The target is a DUF3303 domain-containing protein.

Target sequence (residues cited without a prefix): MPYLLVNIYFPPHKGQEIGKKTLEVFQKFPEDPSIAKRVLQGAVMRTKNGILSMSVSEIPEGKLEEAIDRTNELLDAFSEIEGVNAEVLTVATLVEAMEMIGLKMPS

Starting antibody Fv (heavy chain H: and light chain L:, each numbered sequentially): VH: QVQLQQSGPRLVRPSQTLSLTCAISGDSITNGFNLWSWIRQSPSRGLEWLGRTLVFLKPDNKYAVSVESRITVNPDTSRNQFTLQLNSVTPEDTALYYCARHNMVRIRGYDRDYWGQGTLVTVSS VL: QSALTQPASVSGSPGQSITISCTGTSSDVRLLKNVHWYQQHPDKAPKVLLYEVNKRASGVSSRFSGSKSGNTASLTISGLQAEDQADYHCQSSDSNGRGVFGGGTKLTVL

Predicted structure:
Amino acid sequence: MPYLLVNIYFPPHKGQEIGKKTLEVFQKFPEDPSIAKRVLQGAVMRTKNGILSMSVSEIPEGKLEEAIDRTNELLDAFSEIEGVNAEVLTVATLVEAMEMIGLKMPS
Amino acid sequence: QVQLQQSGPRLVRPSQTLSLTCAISGDSITNGFNLWSWIRQSPSRGLEWLGRTLVFLKPDNKYAVSVESRITVNPDTSRNQFTLQLNSVTPEDTALYYCARHNMVRIRGYDRDYWGQGTLVTVSS
Amino acid sequence: QSALTQPASVSGSPGQSITISCTGTSSDVRLLKNVHWYQQHPDKAPKVLLYEVNKRASGVSSRFSGSKSGNTASLTISGLQAEDQADYHCQSSDSNGRGVFGGGTKLTVL
């Protein structure tokens, strides 16, 4: 079951604007677990590239394309804010990565 | 720079299997945000989407209804390529075949599509 | 017949504006959600002009614009030039994620 990682980087002085936009986005794009189930919603830290907001969703089998499409619509709302950069990554768990190379994690 | 390089036979007899390969450079088939597609073009039907693979942990494939009983798209992650197999071909399968990458991620300045050079396949006795 | 209908041909003179339509013919309301437009010159692979209705691909002139209203997407070419003579294809995905191309439109520059 794939996971979708969404990173949003922004300048520290844009925090209020990002926060307000986030509230608008949550209202416009309520969670739909049939497409993406939220695991981590907005873990925030300072980095050398500005403030990072990280989100992780678990994607049901066969829903990856639909989940990415919805994520793109969500990120369009943030693209209006100067200095914002975003990336979307598909990620596997350590268990899944080990299985791909023929190894089994201890249970 | 992403490039898609096609290879495969240009002449196939009726009832045989059409098999084409698309080799990818400048990108990985396993990044889970690209659709790796096969499309064909003929004067009578125009552009016709045949199918695609989305590869991450395992292939997630979709095929056009018109060919789904005869088509297989196989990713080969070790060679960074994907193949089209179309079984039981008839002269109606004569077409110019393209492979393509369709990017699902919306990043400013990132190119959405790359297409192979095309392979004209004739199905004839 | 494709689920996306385009006129077979359109023509215009240099300097004019022309519009090519792409109309959904099914009850699938998601068919026109994200329409893409491709330009294809003779003996060349199709090349994306517009994606997601109205976003221009890298290097595409602002003379090319896109819109959607109801069940119809439109490609508009302003300031028509001889080099715009080509085939134009719309493309989308159905609600099951299967790709769909329109029948194509041959643009003739008079």

Every structure described here, and every gain, loss or lack of change in binding, is computed rather than measured.

## Mutant 1: H:G32N

Problem: H:G32 in CDR-H1 only grazes L64, I68 and T90 of the target. What happens when H:G32N gives it a side chain?

Solution: The modelled interaction gets weaker, and the starting design remains the incumbent. No reliable pose emerges, so the cause is uncertain, but glycine's small size or backbone freedom may suit this spot.

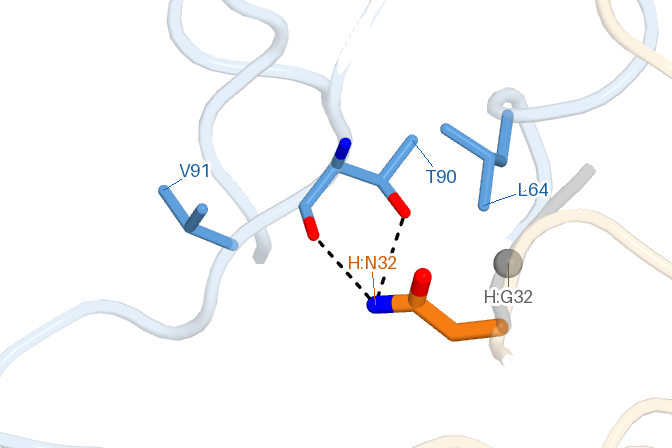
H:G32N near L64, T90 and V91, with the old side chain in gray, the new one in orange and target residues in blue. The close-ups each come from a single predicted structure, whose polar contacts are dashed; some don't hold up in repeat predictions, and the text doesn't count them.

## Mutant 2: H:G32N/H:M104R

Problem: H:M104 in CDR-H3 rests against E65 and I68, and its backbone hydrogen-bonds to N72. What if H:M104R accompanies H:G32N?

Solution: Computed binding goes down, and the complex cannot be placed with confidence. Since H:G32N is unfavorable alone, the arginine's own effect is unclear.

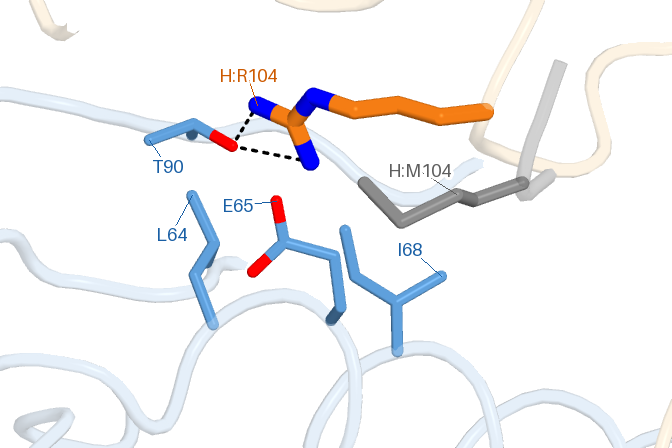
H:M104R with target residues L64, E65, I68 and T90.

## Mutant 3: H:F33N/H:M104L

Problem: H:F33 in CDR-H1 makes only glancing contact with I68, while H:M104 lies against E65 and I68. How does H:F33N/H:M104L fare?

Solution: The pair is predicted to be advantageous and becomes the incumbent. H:N33 hydrogen-bonds to T90, H:L104 keeps the methionine's contacts, and H:I107 now meets A86. Trading an underused ring for a polar bond plausibly helps, though neither substitution is tested alone.

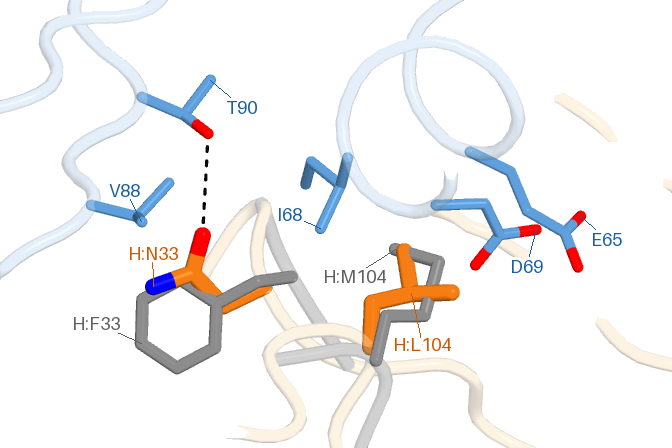
H:F33N/H:M104L with E65, I68, D69, V88 and T90.

## Mutant 4: H:L54F/H:L104N

Problem: H:L54 in CDR-H2 sits against L64 and E65, and H:L104 against E65 and I68. What follows when H:L54F/H:L104N enlarges one and makes the other polar?

Solution: The modelled interaction gets much weaker, leaving no trustworthy pose. The ring may crowd its neighbors, or asparagine may cover I68 poorly; the two effects cannot be separated.

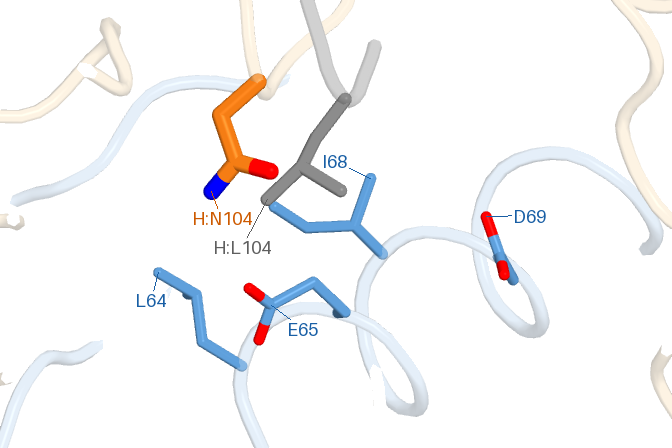
H:L104N beside L64, E65, I68 and D69.

## Mutant 5: H:R106E

Problem: H:R106 in CDR-H3 leans on N72 and hydrogen-bonds to it through the backbone. What does the charge reversal H:R106E do?

Solution: It is predicted to be damaging. The glutamate finds no lasting partner, and H:I107 loses contact with L75. Repulsion from this acidic helix, which carries E73 and D76, is a likely cause.

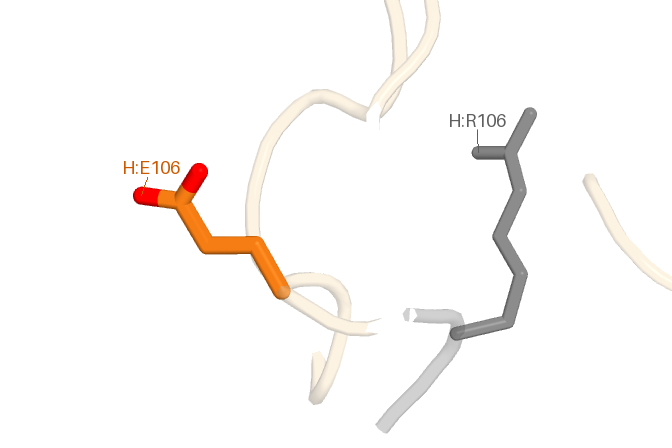
H:R106E, with the old binder laid onto the new pose and no target residue near enough to draw.

## Mutant 6: H:I107T

Problem: H:I107 in CDR-H3 makes nonpolar contact with L75 and A86. How does the smaller, more polar side chain of H:I107T compare?

Solution: Computed binding stays about level, and the incumbent stands. Threonine has no steady contact, but H:R106 gains a salt bridge with D76 and swaps its own backbone hydrogen bond to N72 for one to the backbone of N72. That rearrangement may offset the lost packing.

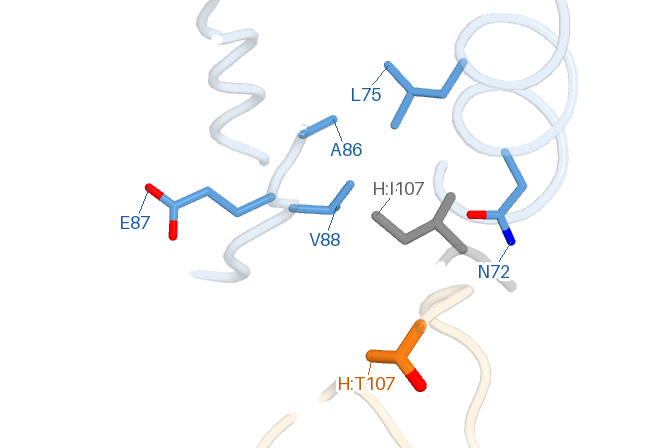
H:I107T with N72, L75, A86, E87 and V88.

## Mutant 7: H:F56V/H:K58D

Problem: In CDR-H2, H:F56 nestles among P2, T90, V91 and A92, and H:K58 forms a salt bridge with E61. What is the effect of H:F56V/H:K58D?

Solution: Computed binding goes down sharply, and the pose is uncertain. Valine probably cannot cover the ring's patch, and aspartate would face a like charge in E61. Either or both could account for the drop.

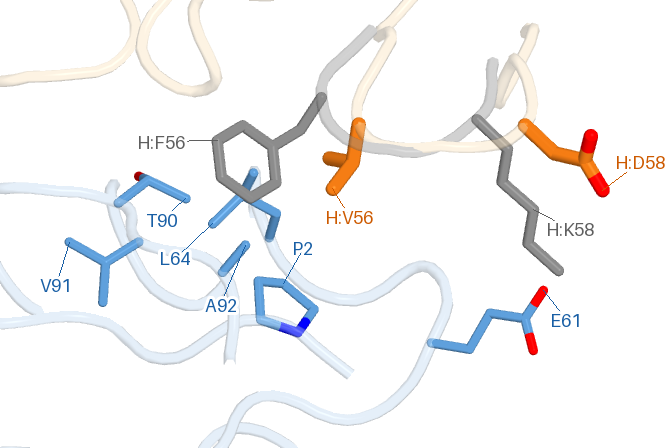
H:F56V/H:K58D laid onto the earlier design's pose, with P2, E61, L64, T90, V91 and A92.

## Mutant 8: H:G32L/L:K55N

Problem: H:G32 skims L64, I68 and T90, while L:K55 in CDR-L2 pairs with the charge of D76. Where does H:G32L/L:K55N lead?

Solution: This mutant is predicted to be severely damaging. There is no dependable structure to inspect, but leucine may be too bulky for the glycine's site, and a neutral asparagine cannot keep the salt bridge.

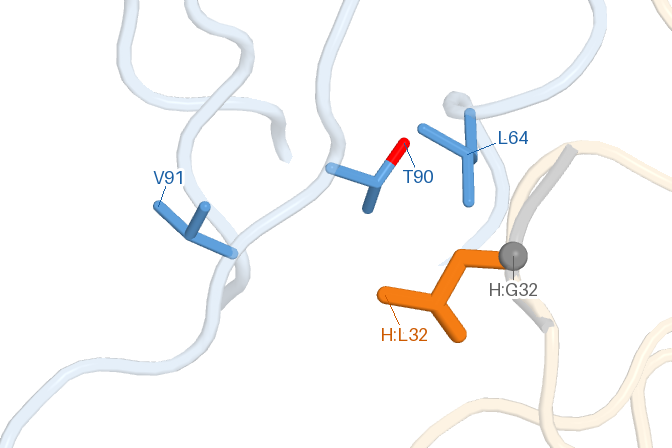
H:G32L laid onto the earlier design's pose, near L64, T90 and V91.

## Mutant 9: H:I107Y

Problem: What changes when H:I107Y puts an aromatic ring where isoleucine touches L75 and A86?

Solution: The substitution is predicted to be tolerated, with no clear gain, so it is not carried forward. Tyrosine keeps both contacts and reaches S79, while H:K62 gains a salt bridge with E65. These added contacts do not explain the flat result.

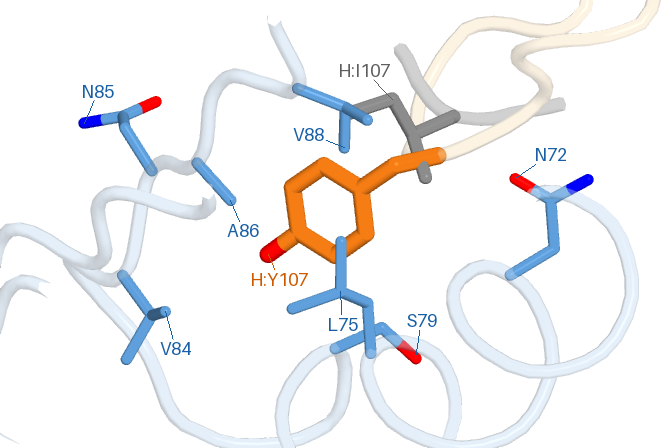
H:I107Y among target residues including L75, S79 and A86.

## Mutant 10: H:G32N/H:Y110D

Problem: H:Y110 in CDR-H3 only brushes E87 and V88, much as H:G32 brushes L64, I68 and T90. How does H:G32N/H:Y110D compare with the incumbent?

Solution: The modelled interaction gets weaker. H:N32 lies against T90 and hydrogen-bonds to its backbone, while H:D110 holds no stable contact. Elsewhere, H:L35 and H:L54 lose E65, H:L57 moves from E96 to A92 and A97, and H:K58 meets M100. Asparagine can evidently fit, but perhaps only by disturbing nearby packing; the new acid near E87 may also cost something.

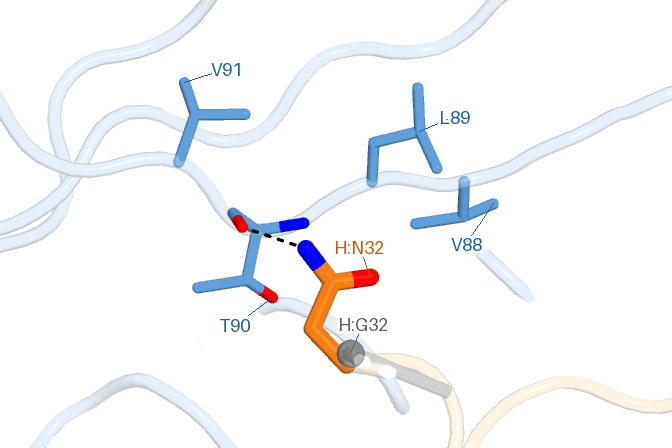
H:G32N with V88, L89, T90 and V91, the old binder laid onto the new pose.

## Mutant 11: H:G32V/H:D60L

Problem: H:D60 in CDR-H2 scarcely reaches the target's G62, and H:G32 is just as lightly engaged. What if H:G32V/H:D60L makes both hydrophobic?

Solution: Computed binding falls steeply, and no convincing pose is found. A branched valine may strain the loop where glycine sits, although H:D60L could share the blame.

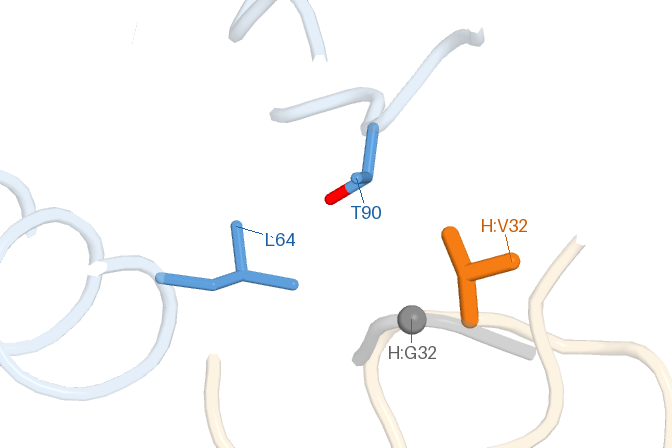
H:G32V next to L64 and T90.

## Mutant 12: H:L54H/H:L104G

Problem: Between them, H:L54 and H:L104 cover L64, E65 and I68 on a target helix. What comes of H:L54H/H:L104G?

Solution: The result is a far weaker modelled interaction, with the binding geometry unresolved. As with mutant 4, replacing both leucines suggests that this stretch prefers aliphatic side chains, without showing which position matters more.

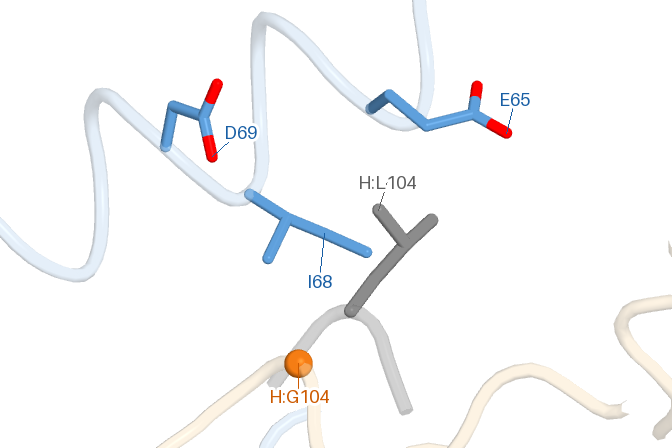
H:L104G with E65, I68 and D69.

## Mutant 13: L:G97Y

Problem: L:G97 in CDR-L3 has no persistent contact with the target. What happens when L:G97Y installs a large side chain?

Solution: Computed binding goes up greatly, and this mutant becomes the incumbent. The tyrosine lies across E65, E66 and D69 and hydrogen-bonds to D69, which also gains a salt bridge from L:R30. The ring probably fills unused space along the helix while offering a hydroxyl suited to its acidic surface.

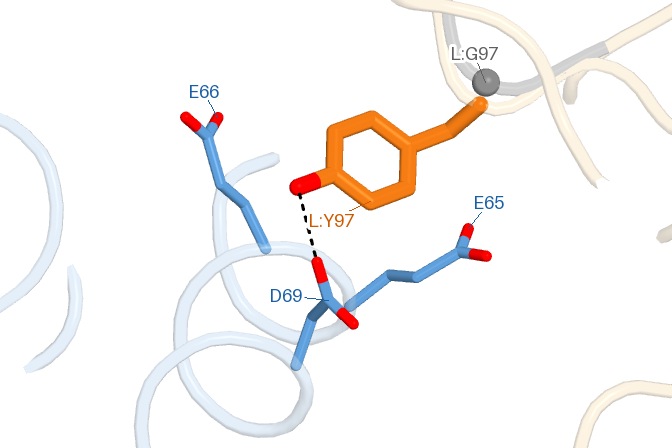
L:G97Y with E65, E66 and D69.

## Mutant 14: H:R52H/L:R30N

Problem: H:R52 in CDR-H2 forms a salt bridge with E65, as L:R30 in CDR-L1 does with D69. How does the design respond to H:R52H/L:R30N?

Solution: The pair is predicted to be damaging. Histidine hydrogen-bonds to E65, but L:N30 disengages. H:L57 picks up M1 and P2, and H:K62 pairs with E65, yet these gains apparently do not replace the arginine salt bridges.

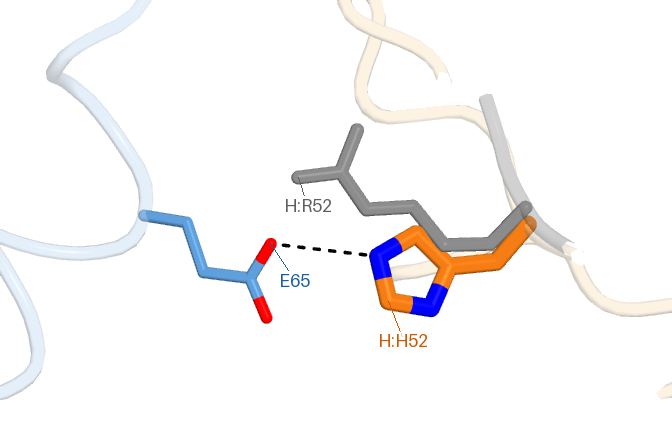
H:R52H beside E65.

## Mutant 15: L:R30P/L:Y97R

Problem: L:R30 and L:Y97 both engage D69, and the tyrosine also covers E65 and E66. What if L:R30P/L:Y97R moves the positive charge from one loop to the other?

Solution: The modelled interaction gets weaker. L:R97 touches E65 and E66 and takes over the salt bridge with D69, L:P30 has no lasting contact, and L:K33 switches from E73 to D76. One arginine seems a poor substitute for tyrosine and arginine together, and proline may also alter its loop.

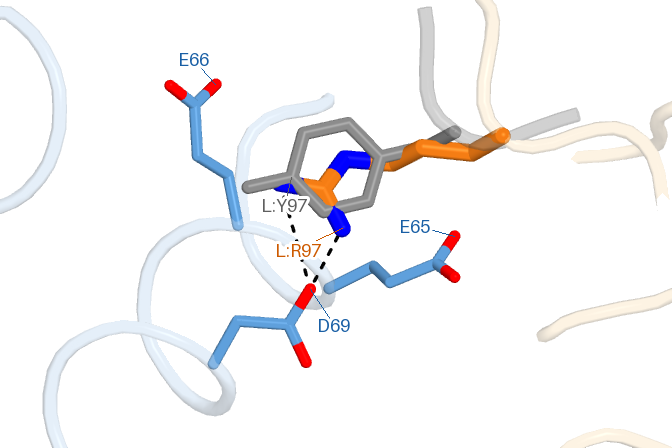
L:Y97R with E65, E66 and D69.

## Mutant 16: L:R30K/L:Y97H

Problem: L:R30K/L:Y97H keeps a positive charge and a ring at the two positions that bond to D69. How does this pairing do?

Solution: Computed binding goes down a long way. Histidine still rests on E65 and E66, but neither new residue holds D69. The shorter side chains may lack the reach or geometry needed.

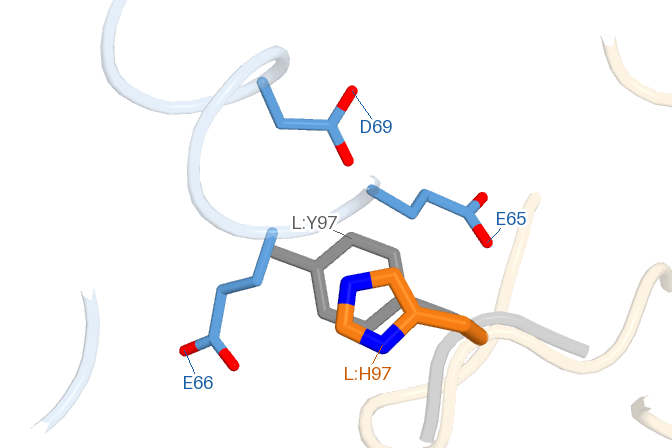
L:Y97H near E65, E66 and D69.

## What the target wants

The best design overall is mutant 13, which carries H:F33N/H:M104L/L:G97Y. Its predicted binding is far stronger than that of the start, and its interface is modelled with moderate confidence.

Final sequence: VH: QVQLQQSGPRLVRPSQTLSLTCAISGDSITNGNNLWSWIRQSPSRGLEWLGRTLVFLKPDNKYAVSVESRITVNPDTSRNQFTLQLNSVTPEDTALYYCARHNLVRIRGYDRDYWGQGTLVTVSS VL: QSALTQPASVSGSPGQSITISCTGTSSDVRLLKNVHWYQQHPDKAPKVLLYEVNKRASGVSSRFSGSKSGNTASLTISGLQAEDQADYHCQSSDSNYRGVFGGGTKLTVL

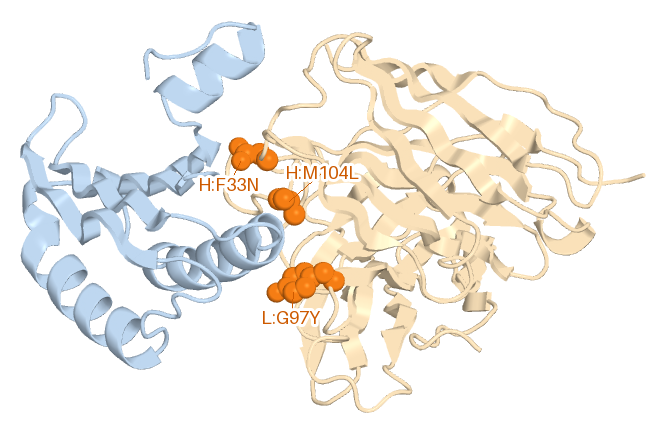
The whole final complex, with the target in pale blue, the binder in pale orange and side chains that differ from the start as orange spheres.

The predictions favor a binder that covers the target's acidic helix and complements its charge. The clearest single gain is tyrosine at L:97, which spans E65, E66 and D69 and shares D69 with L:R30. Other basic residues supply further salt bridges: H:K58 to E61, H:R52 to E65, L:K33 to E73 and L:K55 to D76. H:R106 sits at N72, where arginine is preferred to glutamate.

For packing, the favored design has leucines at H:54 and H:104 over L64, E65 and I68, and phenylalanine at H:56 against P2 and T90 to A92. A small polar asparagine at H:33 bonds to T90 and the backbone of V88. These preferences come from paired substitutions, so their individual weights are uncertain. H:107 is more permissive, accepting threonine or tyrosine.

The predictions argue against replacing H:G32, exchanging both leucines, trading basic residues for acids, or giving up the bonds to D69, even through substitutions that look conservative.